# Designing an antibody Fv against a Saccharomycetaceae glutaredoxin domain-containing protein

Target sequence: MVSQETINHVKDLINEKDVFVASKSYCPYSKAALNTLFTELNVPTSKALVLQVNQLPEGSDIQDALLELTGQRTVPNIYIKGKHIGGNDDLQILKQSGKLEKLLEGILE

Starting Fv, numbered sequentially along each chain: VH: EVQLVESGGGLVQPGGSLRLSCAASEFTSDDYVMSWVRQAPGKGLEWVSVIEDPRSTYYADSVKGRFTISRDSSKNTLYLQMNSLRAEDTAVYYCARHRENFALDYWGQGTLVTVSS VL: DIQMTQPPSPLFASVGDRVTITCRASQSIGKKLAWYQQKPGKAPKLLIYKTIILQSGVPSRFSGSGSETEFTLTISSLQPDDFATYYCQQHRGIIPTFGQGTKVEIK

Co-folded model of the target and the binder:
């Protein structure tokens, strides 16, 4: 089982920047979400923390902690301003409705 | 277009073994969560097995210890090794690709396994 | 495991009818519910995921609703192509579970 120490660490990571994405570098859904945030909408990389969990020794532990916190182990796993957005499907729904840009107000300089 | 093609089904006696294959095209199957789902004649859909990462595999209780899901990256192919087959394993077996949210967005046409003496 | 329950089959309907199929989960799954259509001799086809999102290419007469434990697939005006069996599936976790299916048959 994932430790409380790991859960607390992941909570800190989620809140370190305005945008948090747990990602896997090969995952097409992760790539689509990152493209939407950083290429299409131009979220500054300085305001985001992107973890490529397939490239981290603790990556599986991070996913276990995210599962405990959110009920979602899968990538992409997205937070904006400390709010859990979900995965790429959730992000695209917010974008299509116009709500994503509203949520990103103050982040997009 | 994404395609999944199952093969390897057939008639086998109880206690026998079969290996099913699922060839993927137009995507790299290793990048996706993949499942086997079966359907007994006239019955509903029953999940059998899923492979998340190269080493993360899960099985329905009814097949645990008898079936093994695996993949061969060089052939872009998913496998289901079925041992100690029983009459209740008789079904059409589908392979399916998961979306990021675990809904199954692409399915093969299925391959029939019949376990009968 | 999360058990999914659908009403007994068959459900009889005529072309043009509004058809409603229900699905109940044994515990809350939020909105993580998918619907599949299956015709005889064919593989299932994903219609809806996340309760309300239509898969690409699915006609707009299909819609979904519900949350937590109670879910509904609606066909606003049944077409001849819609006579089929419909399965719900929870997709909260990596292990899917399916309802037993509801067959829509011609009245």
């Amino acid at each position: 089982m994932v430790s409380q120490e790991t859960i607390n660490h992941v909570k800190d990571l989620i809140n370190e920047k305005d945008v948090f994405v747990a990602s896997k570098s090969y995952c097409p859904y992760s790539k689509a979400a990152l493209n939407t945030l950083f290429t299409e909408l131009n979220v500054p990389t300085s305001k985001a923390l992107v973890l490529q969990v397939n490239q981290l020794p603790e990556g599986s532990d991070i996913q276990d902690a995210l599962l405990e916190l959110t009920g979602q182990r899968t990538v992409p796993n997205i937070y904006i301003k400390g709010k859990h957005i979900g995965g790429n499907d959730d992000l695209q729904i917010l974008k299509q409705s116009g709500k994503l840009e509203k949520l990103l107000e103050g982040i997009l300089e | 277009e994404v395609q999944l093609v199952e093969s390897g089904g057939g008639l086998v006696q109880p206690g026998g073994s079969l290996r099913l294959s699922c060839a993927a095209s137009e995507f790299t199957s290793d990048d996706y969560v993949m499942s086997w789902v079966r359907q007994a004649p006239g019955k509903g859909l029953e999940w059998v097995s899923v492979i998340e990462d190269p080493r993360s595999t899960y099985y329905a209780d009814s097949v645990k210890g008898r079936f093994t899901i695996s993949r061969d990256s060089s052939k872009n192919t998913l496998y289901l090794q079925m041992n100690s087959l029983r009459a209740e394993d008789t079904a059409v077996y589908y392979c399916a690709r998961h979306r990021e949210n675990f809904a199954l967005d692409y399915w093969g046409q299925g391959t029939l396994v019949t376990v009968s003496s | 495991d999360i058990q999914m329950t659908q009403p007994p089959s068959p459900l009889f309907a005529s072309v043009g009818d509004r058809v409603t199929i229900t699905c109940r989960a044994s515990q809350s799954i939020g909105k993580k519910l998918a619907w599949y259509q299956q015709k005889p001799g064919k593989a299932p086809k994903l219609l809806i995921y996340k309760t309300i999102i239509l898969q690409s290419g699915v006609p707009s007469r299909f819609s979904g609703s519900g949350s937590e434990t109670e879910f509904t697939l609606t066909i606003s005006s049944l077409q001849p192509d819609d006579f089929a069996t419909y399965y719900c599936q929870q997709h909260r976790g990596i292990i899917p579970t399916f309802g037993q299916g509801t067959k829509v048959e011609i009245k």

All structures here are predicted, and every binding outcome is computed from them rather than measured.

## Step 1: heavy-chain D31V and R99Q, light-chain Y49I and K50G

Do these mutations make the starting Fv stickier to the target? No, it is predicted to be far less sticky.

Originally, heavy-chain D31 rests against target Y26, and light-chain Y49 against target D89. Heavy-chain R99 and light-chain K50 form salt bridges with target D89 and D90, respectively. The variant cannot be placed reliably on the target. Removing both positive charges beside this acidic patch is a plausible cause, though the four mutations cannot be separated.

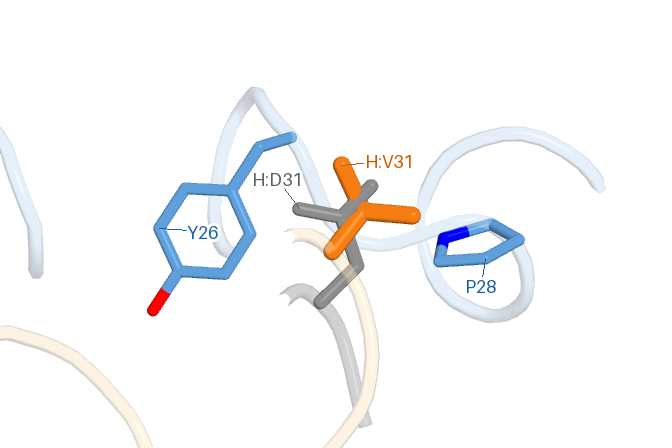
Heavy-chain D31V near target Y26 and P28, with the old side chain gray, the new one orange and target residues blue. Only one of the repeated predictions is pictured each time, with dashes for its possible hydrogen bonds; only those that persist from model to model count as bonds in the text.

## Step 2: heavy-chain E100L, light-chain I53H

Is this a gain-of-affinity pair? No, it sharply reduces predicted affinity.

Heavy-chain E100, in CDR-H3, lies against target Y29, G87 and N88. Its backbone hydrogen-bonds to target T74, and its side chain to the backbone of target N88 and D89, bonds that leucine's side chain cannot make. Light-chain I53, in CDR-L2, gives up a nonpolar match with target I93 by becoming histidine. No dependable binding mode emerges.

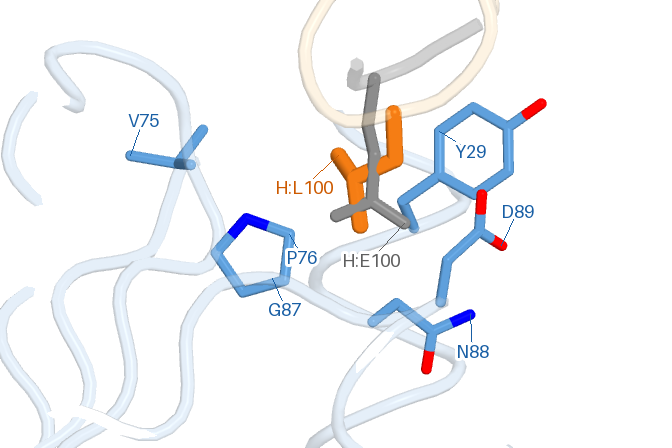
Heavy-chain E100L with target Y29, G87, N88 and D89.

## Step 3: heavy-chain Y32R and E100S, light-chain K50D and I53A

Is the effect on affinity enhancing, neutral or detrimental? Strongly detrimental, by prediction.

Heavy-chain Y32, in CDR-H1, normally lays its ring against target P28 and Y29. Arginine removes that ring, while serine and alanine shorten two other contacting side chains. Light-chain K50D puts a negative charge where lysine paired with target D90, probably turning attraction into repulsion. The modelled complex is too uncertain to show new contacts.

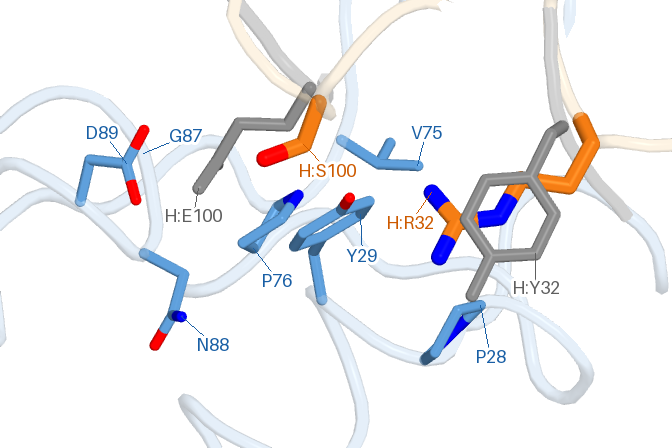
Heavy-chain E100S and Y32R, superimposed on the earlier design, with target P28, Y29, N88 and D89.

## Step 4: heavy-chain R99T and E100G

What is the expected binding outcome? Probably much diminished binding.

Threonine cannot keep the salt bridge from heavy-chain R99 to target D89, and glycine removes the whole E100 side chain. Glycine may also loosen CDR-H3. The variant finds no convincing position on the target, and the starting design remains the running best.

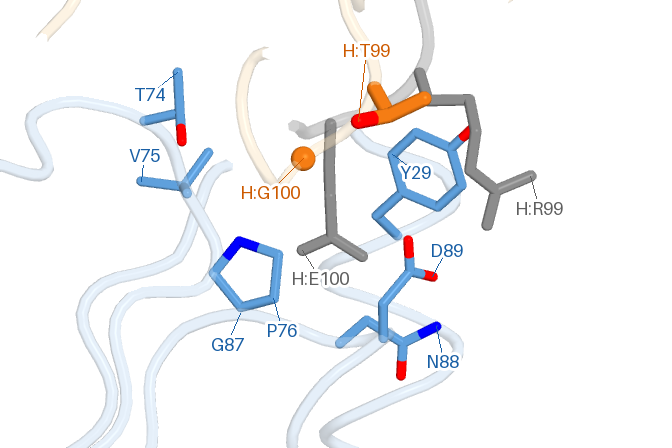
Heavy-chain E100G and R99T with target Y29, T74, N88 and D89.

## Step 5: heavy-chain R99N and N101S

Would this variant bind less well than the running best? No, it is predicted to bind better, and it becomes the running best.

Heavy-chain R99 had a salt bridge with target D89, and N101 a hydrogen bond to it. The new N99 only grazes target Y29, while S101 lightly touches target T74 and D89. Elsewhere, light-chain K50 gains a salt bridge with target D89, and light-chain R92 meets target L67. The smaller CDR-H3 side chains may let the lysine take over the arginine's role.

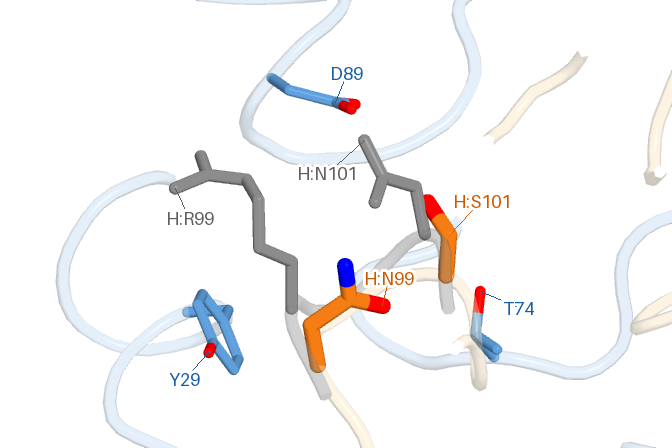
Heavy-chain R99N and N101S with target Y29, T74 and D89.

## Step 6: heavy-chain N99L and E100D

Can these mutations be regarded as beneficial for engaging the target? No, they are predicted to be highly detrimental.

Heavy-chain N99 had only a faint contact with target Y29, so E100 is the likelier source of the loss. Aspartate keeps the charge but is one carbon shorter, perhaps too short to reach the backbone of target N88 and D89. With no trustworthy arrangement of the complex, and leucine added alongside, this remains an inference.

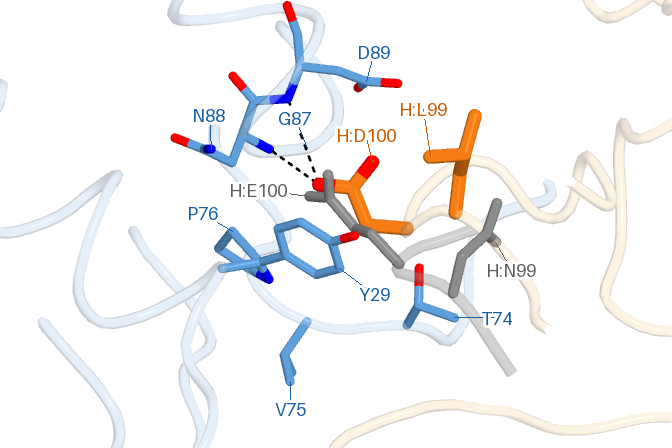
Heavy-chain E100D and N99L with target Y29, T74, N88 and D89.

## Step 7: heavy-chain D31F, P54D and F102L, light-chain K32Y

Do these mutations make the Fv stickier? Yes, stickier in the prediction, and all four carry forward into the new running best.

Heavy-chain D31, by now only skimming target Y26, C27 and P28, becomes a phenylalanine that sits against Y26 and P28. An aromatic ring suits those ring-shaped neighbors. Heavy-chain L102 keeps the contact with target T74, and position 54 has no steady contact before or after. Light-chain Y32, like the lysine it replaces, brushes target G71 and Q72.

Light-chain Y49 gains a hydrogen bond to target D89, and light-chain I53 regains contact with target I93. Heavy-chain E52 loses a salt bridge with target K24, and light-chain R92 leaves target L67. The improvement belongs to the set as a whole.

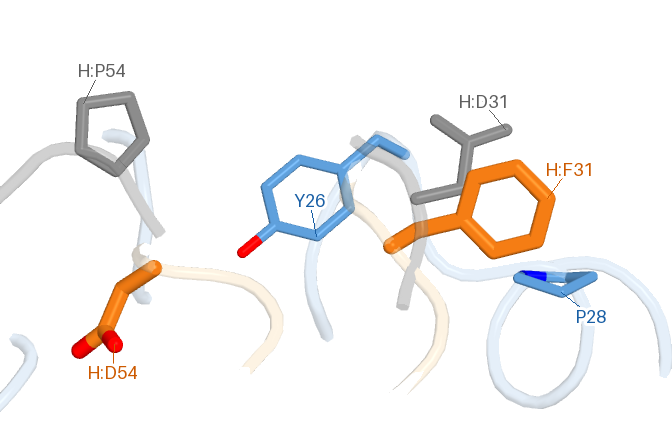
Heavy-chain D31F and P54D, with target Y26 and P28.

## Step 8: heavy-chain S56N and D105E

Is this a gain-of-affinity pair? No, predicted affinity is about unchanged, so neither mutation is kept.

Neither position, in CDR-H2 and CDR-H3 respectively, touches the target steadily before or after. The hydrogen bond from light-chain Y49 to target D89 disappears without evident cost.

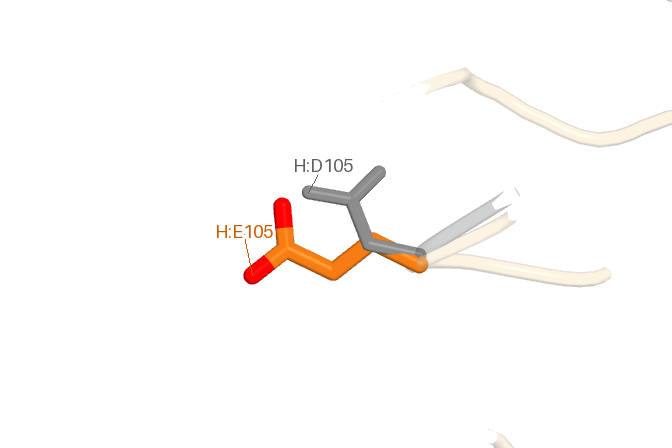
Heavy-chain D105E, with no target residue close enough to draw.

## Step 9: heavy-chain F31W, light-chain Y32F

Is the effect enhancing, neutral or detrimental? Detrimental to predicted affinity.

Heavy-chain W31 keeps the contact with target Y26 but loses the one with P28, suggesting that the larger ring fits this patch less well. Light-chain F32 presses more closely on target G71 and Q72 than tyrosine did, but lacks its hydroxyl. Either mutation could contribute to the decline.

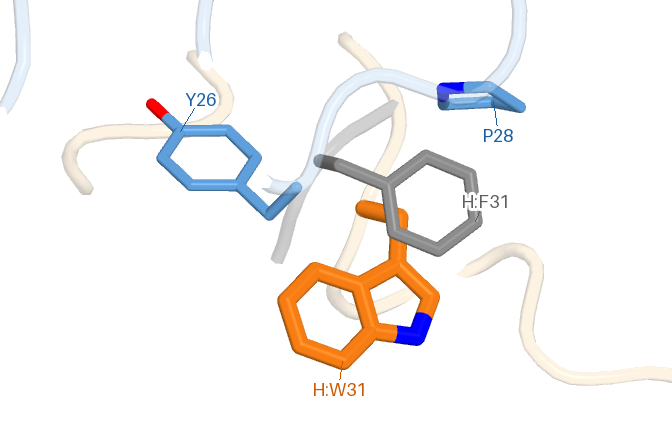
Heavy-chain F31W with target Y26 and P28.

## Step 10: heavy-chain D53E and N99T

What is the expected binding outcome? Probably diminished binding.

Heavy-chain D53, in CDR-H2, forms a salt bridge with target K24 and both touches and hydrogen-bonds to target Y26. Glutamate retains only the packing against Y26, so its extra length may misplace the carboxylate here. Heavy-chain T99 grazes target Y29 as asparagine did, and light-chain Y49 loses its hydrogen bond to target D89.

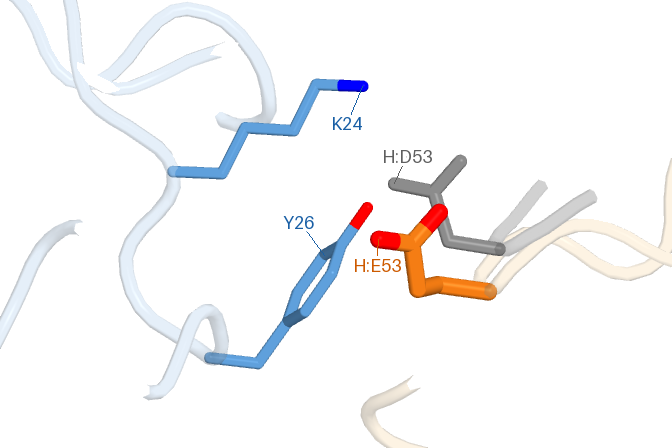
Heavy-chain D53E with target K24 and Y26.

## Step 11: heavy-chain E100G, light-chain Y32F

Would this variant bind less well than the running best? Yes, far less well, according to the prediction.

Heavy-chain G100 keeps the backbone hydrogen bond to target T74 but loses all of glutamate's contacts with target Y29, G87, N88 and D89. Light-chain F32 rests on target G71, where tyrosine brushed G71 and Q72. The same Y32F accompanied a smaller decline in step 9, which points toward the missing glutamate as the main cost.

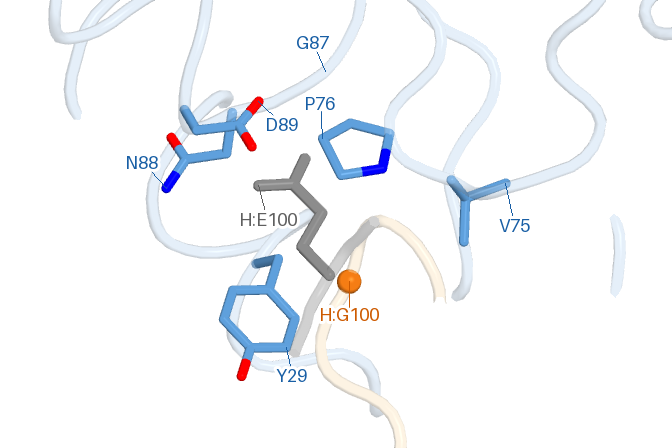
Heavy-chain E100G with target Y29, G87, N88 and D89.

## Step 12: heavy-chain Y32L and S101A, light-chain K50D and I53S

Can this set be regarded as beneficial? No, it is computed to be severely detrimental.

The heavy chain loses its ring against target P28 and Y29, along with the hydroxyl of S101, which in the running best hydrogen-bonds to target D89. The light chain trades K50, bridging target D89 and D90, for a like charge, and offers target I93 a small polar serine. Heavy-chain E100 is intact, yet no reliable complex is predicted, so that residue alone appears insufficient.

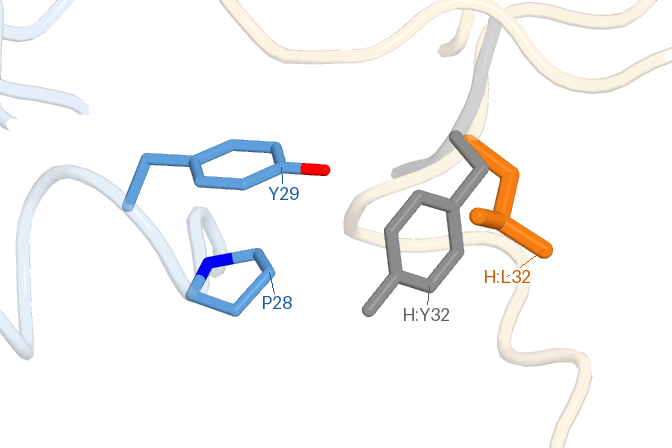
Heavy-chain Y32L, superimposed on the earlier design, with target P28 and Y29.

## Step 13: heavy-chain D53E and E100W

Do these mutations make the Fv stickier? No, it is modelled as much less sticky.

Heavy-chain W100 abandons glutamate's hydrogen bonds and lies against target Y26, C27, P28 and Y29, probably because it is too bulky for the original site. The Fv shifts. Heavy-chain F31 and Y32 lose target P28, and light-chain Y49 loses its bond to target D89. New hydrogen bonds from heavy-chain E52 and Y58 to target S60, and a contact between light-chain R92 and target L67, do not compensate.

Here heavy-chain E53 does keep the bonds to target K24 and Y26, so its fit seems to depend on how the Fv sits.

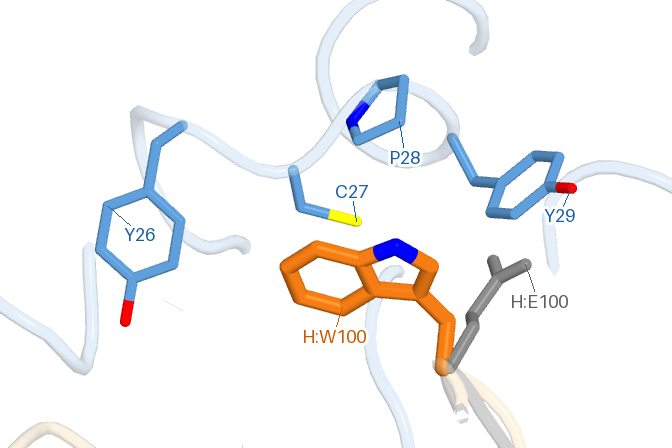
Heavy-chain E100W, with the two designs superimposed, beside target Y26, C27, P28 and Y29.

## Step 14: heavy-chain E100A, light-chain K50S

Is this a gain-of-affinity pair? No, predicted affinity drops steeply.

Alanine cannot make glutamate's hydrogen bonds to the backbone of target N88 and D89, and serine cannot make lysine's salt bridges to target D89 and D90. Both chains thus lose a hold on the same target helix, and the Fv's placement becomes uncertain.

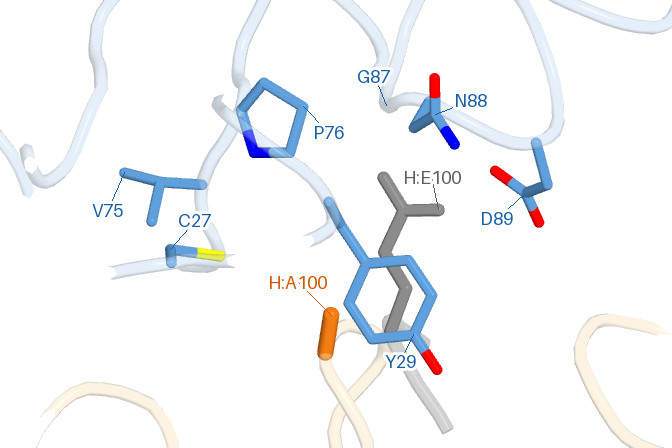
Heavy-chain E100A with target Y29, G87, N88 and D89.

## Step 15: heavy-chain S29L and D105E

Is the effect enhancing, neutral or detrimental? Enhancing, by prediction, and this variant becomes the running best.

Heavy-chain position 29, in CDR-H1, has no steady target contact as serine or leucine. Heavy-chain E105 just reaches target Y29, where aspartate made no steady contact. These contacts hardly explain the gain. D105E with S56N made little difference in step 8, so leucine may help by shaping its loop, but it is never tested alone.

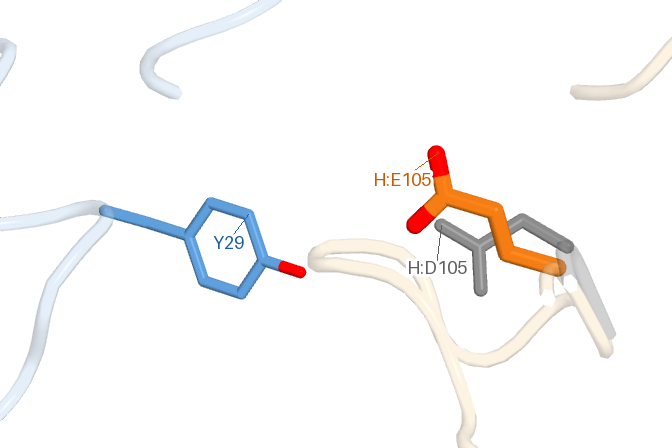
Heavy-chain D105E with target Y29.

## The final design

The best design overall is that of step 15: VH: EVQLVESGGGLVQPGGSLRLSCAASEFTLDFYVMSWVRQAPGKGLEWVSVIEDDRSTYYADSVKGRFTISRDSSKNTLYLQMNSLRAEDTAVYYCARHNESLALEYWGQGTLVTVSS VL: DIQMTQPPSPLFASVGDRVTITCRASQSIGKYLAWYQQKPGKAPKLLIYKTIILQSGVPSRFSGSGSETEFTLTISSLQPDDFATYYCQQHRGIIPTFGQGTKVEIK

It carries heavy-chain S29L, D31F, P54D, R99N, N101S, F102L and D105E, plus light-chain K32Y. Its interface is modelled with confidence, and it is predicted to bind far better than the starting Fv.

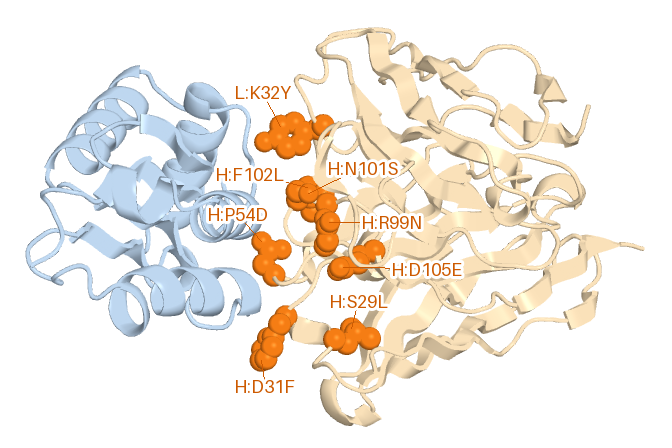
The whole final complex, with the target pale blue, the binder pale orange and side chains that differ from the start as orange spheres.

## What this target wants from a binder

The predictions favor glutamate at heavy-chain 100, nestled against target Y29, P76, G87 and N88 and bonded to the backbone of N88 and D89. Those backbone bonds apparently outweigh the nearby negative charge of D89. Every variant replacing this glutamate fares far worse, although each also carries other mutations.

Around it, they favor aromatic rings at heavy-chain 31 and 32 for target Y26, P28 and Y29, and aspartate at heavy-chain 53 for target K24 and Y26. Leucine at heavy-chain 102 suffices against target T74, and the small polar pair of heavy-chain N99 and S101 is preferred to the original pair. On the light chain, they favor lysine at 50 for target D89 and D90, with tyrosine at 49 beside D89 and nonpolar isoleucine at 53 against target I93.

The predictions argue against shortening, enlarging or neutralizing heavy-chain E100, and against removing or reversing the charge of light-chain K50. More tentatively, they disfavor replacing heavy-chain Y32, using tryptophan at heavy-chain 31 or lengthening heavy-chain D53.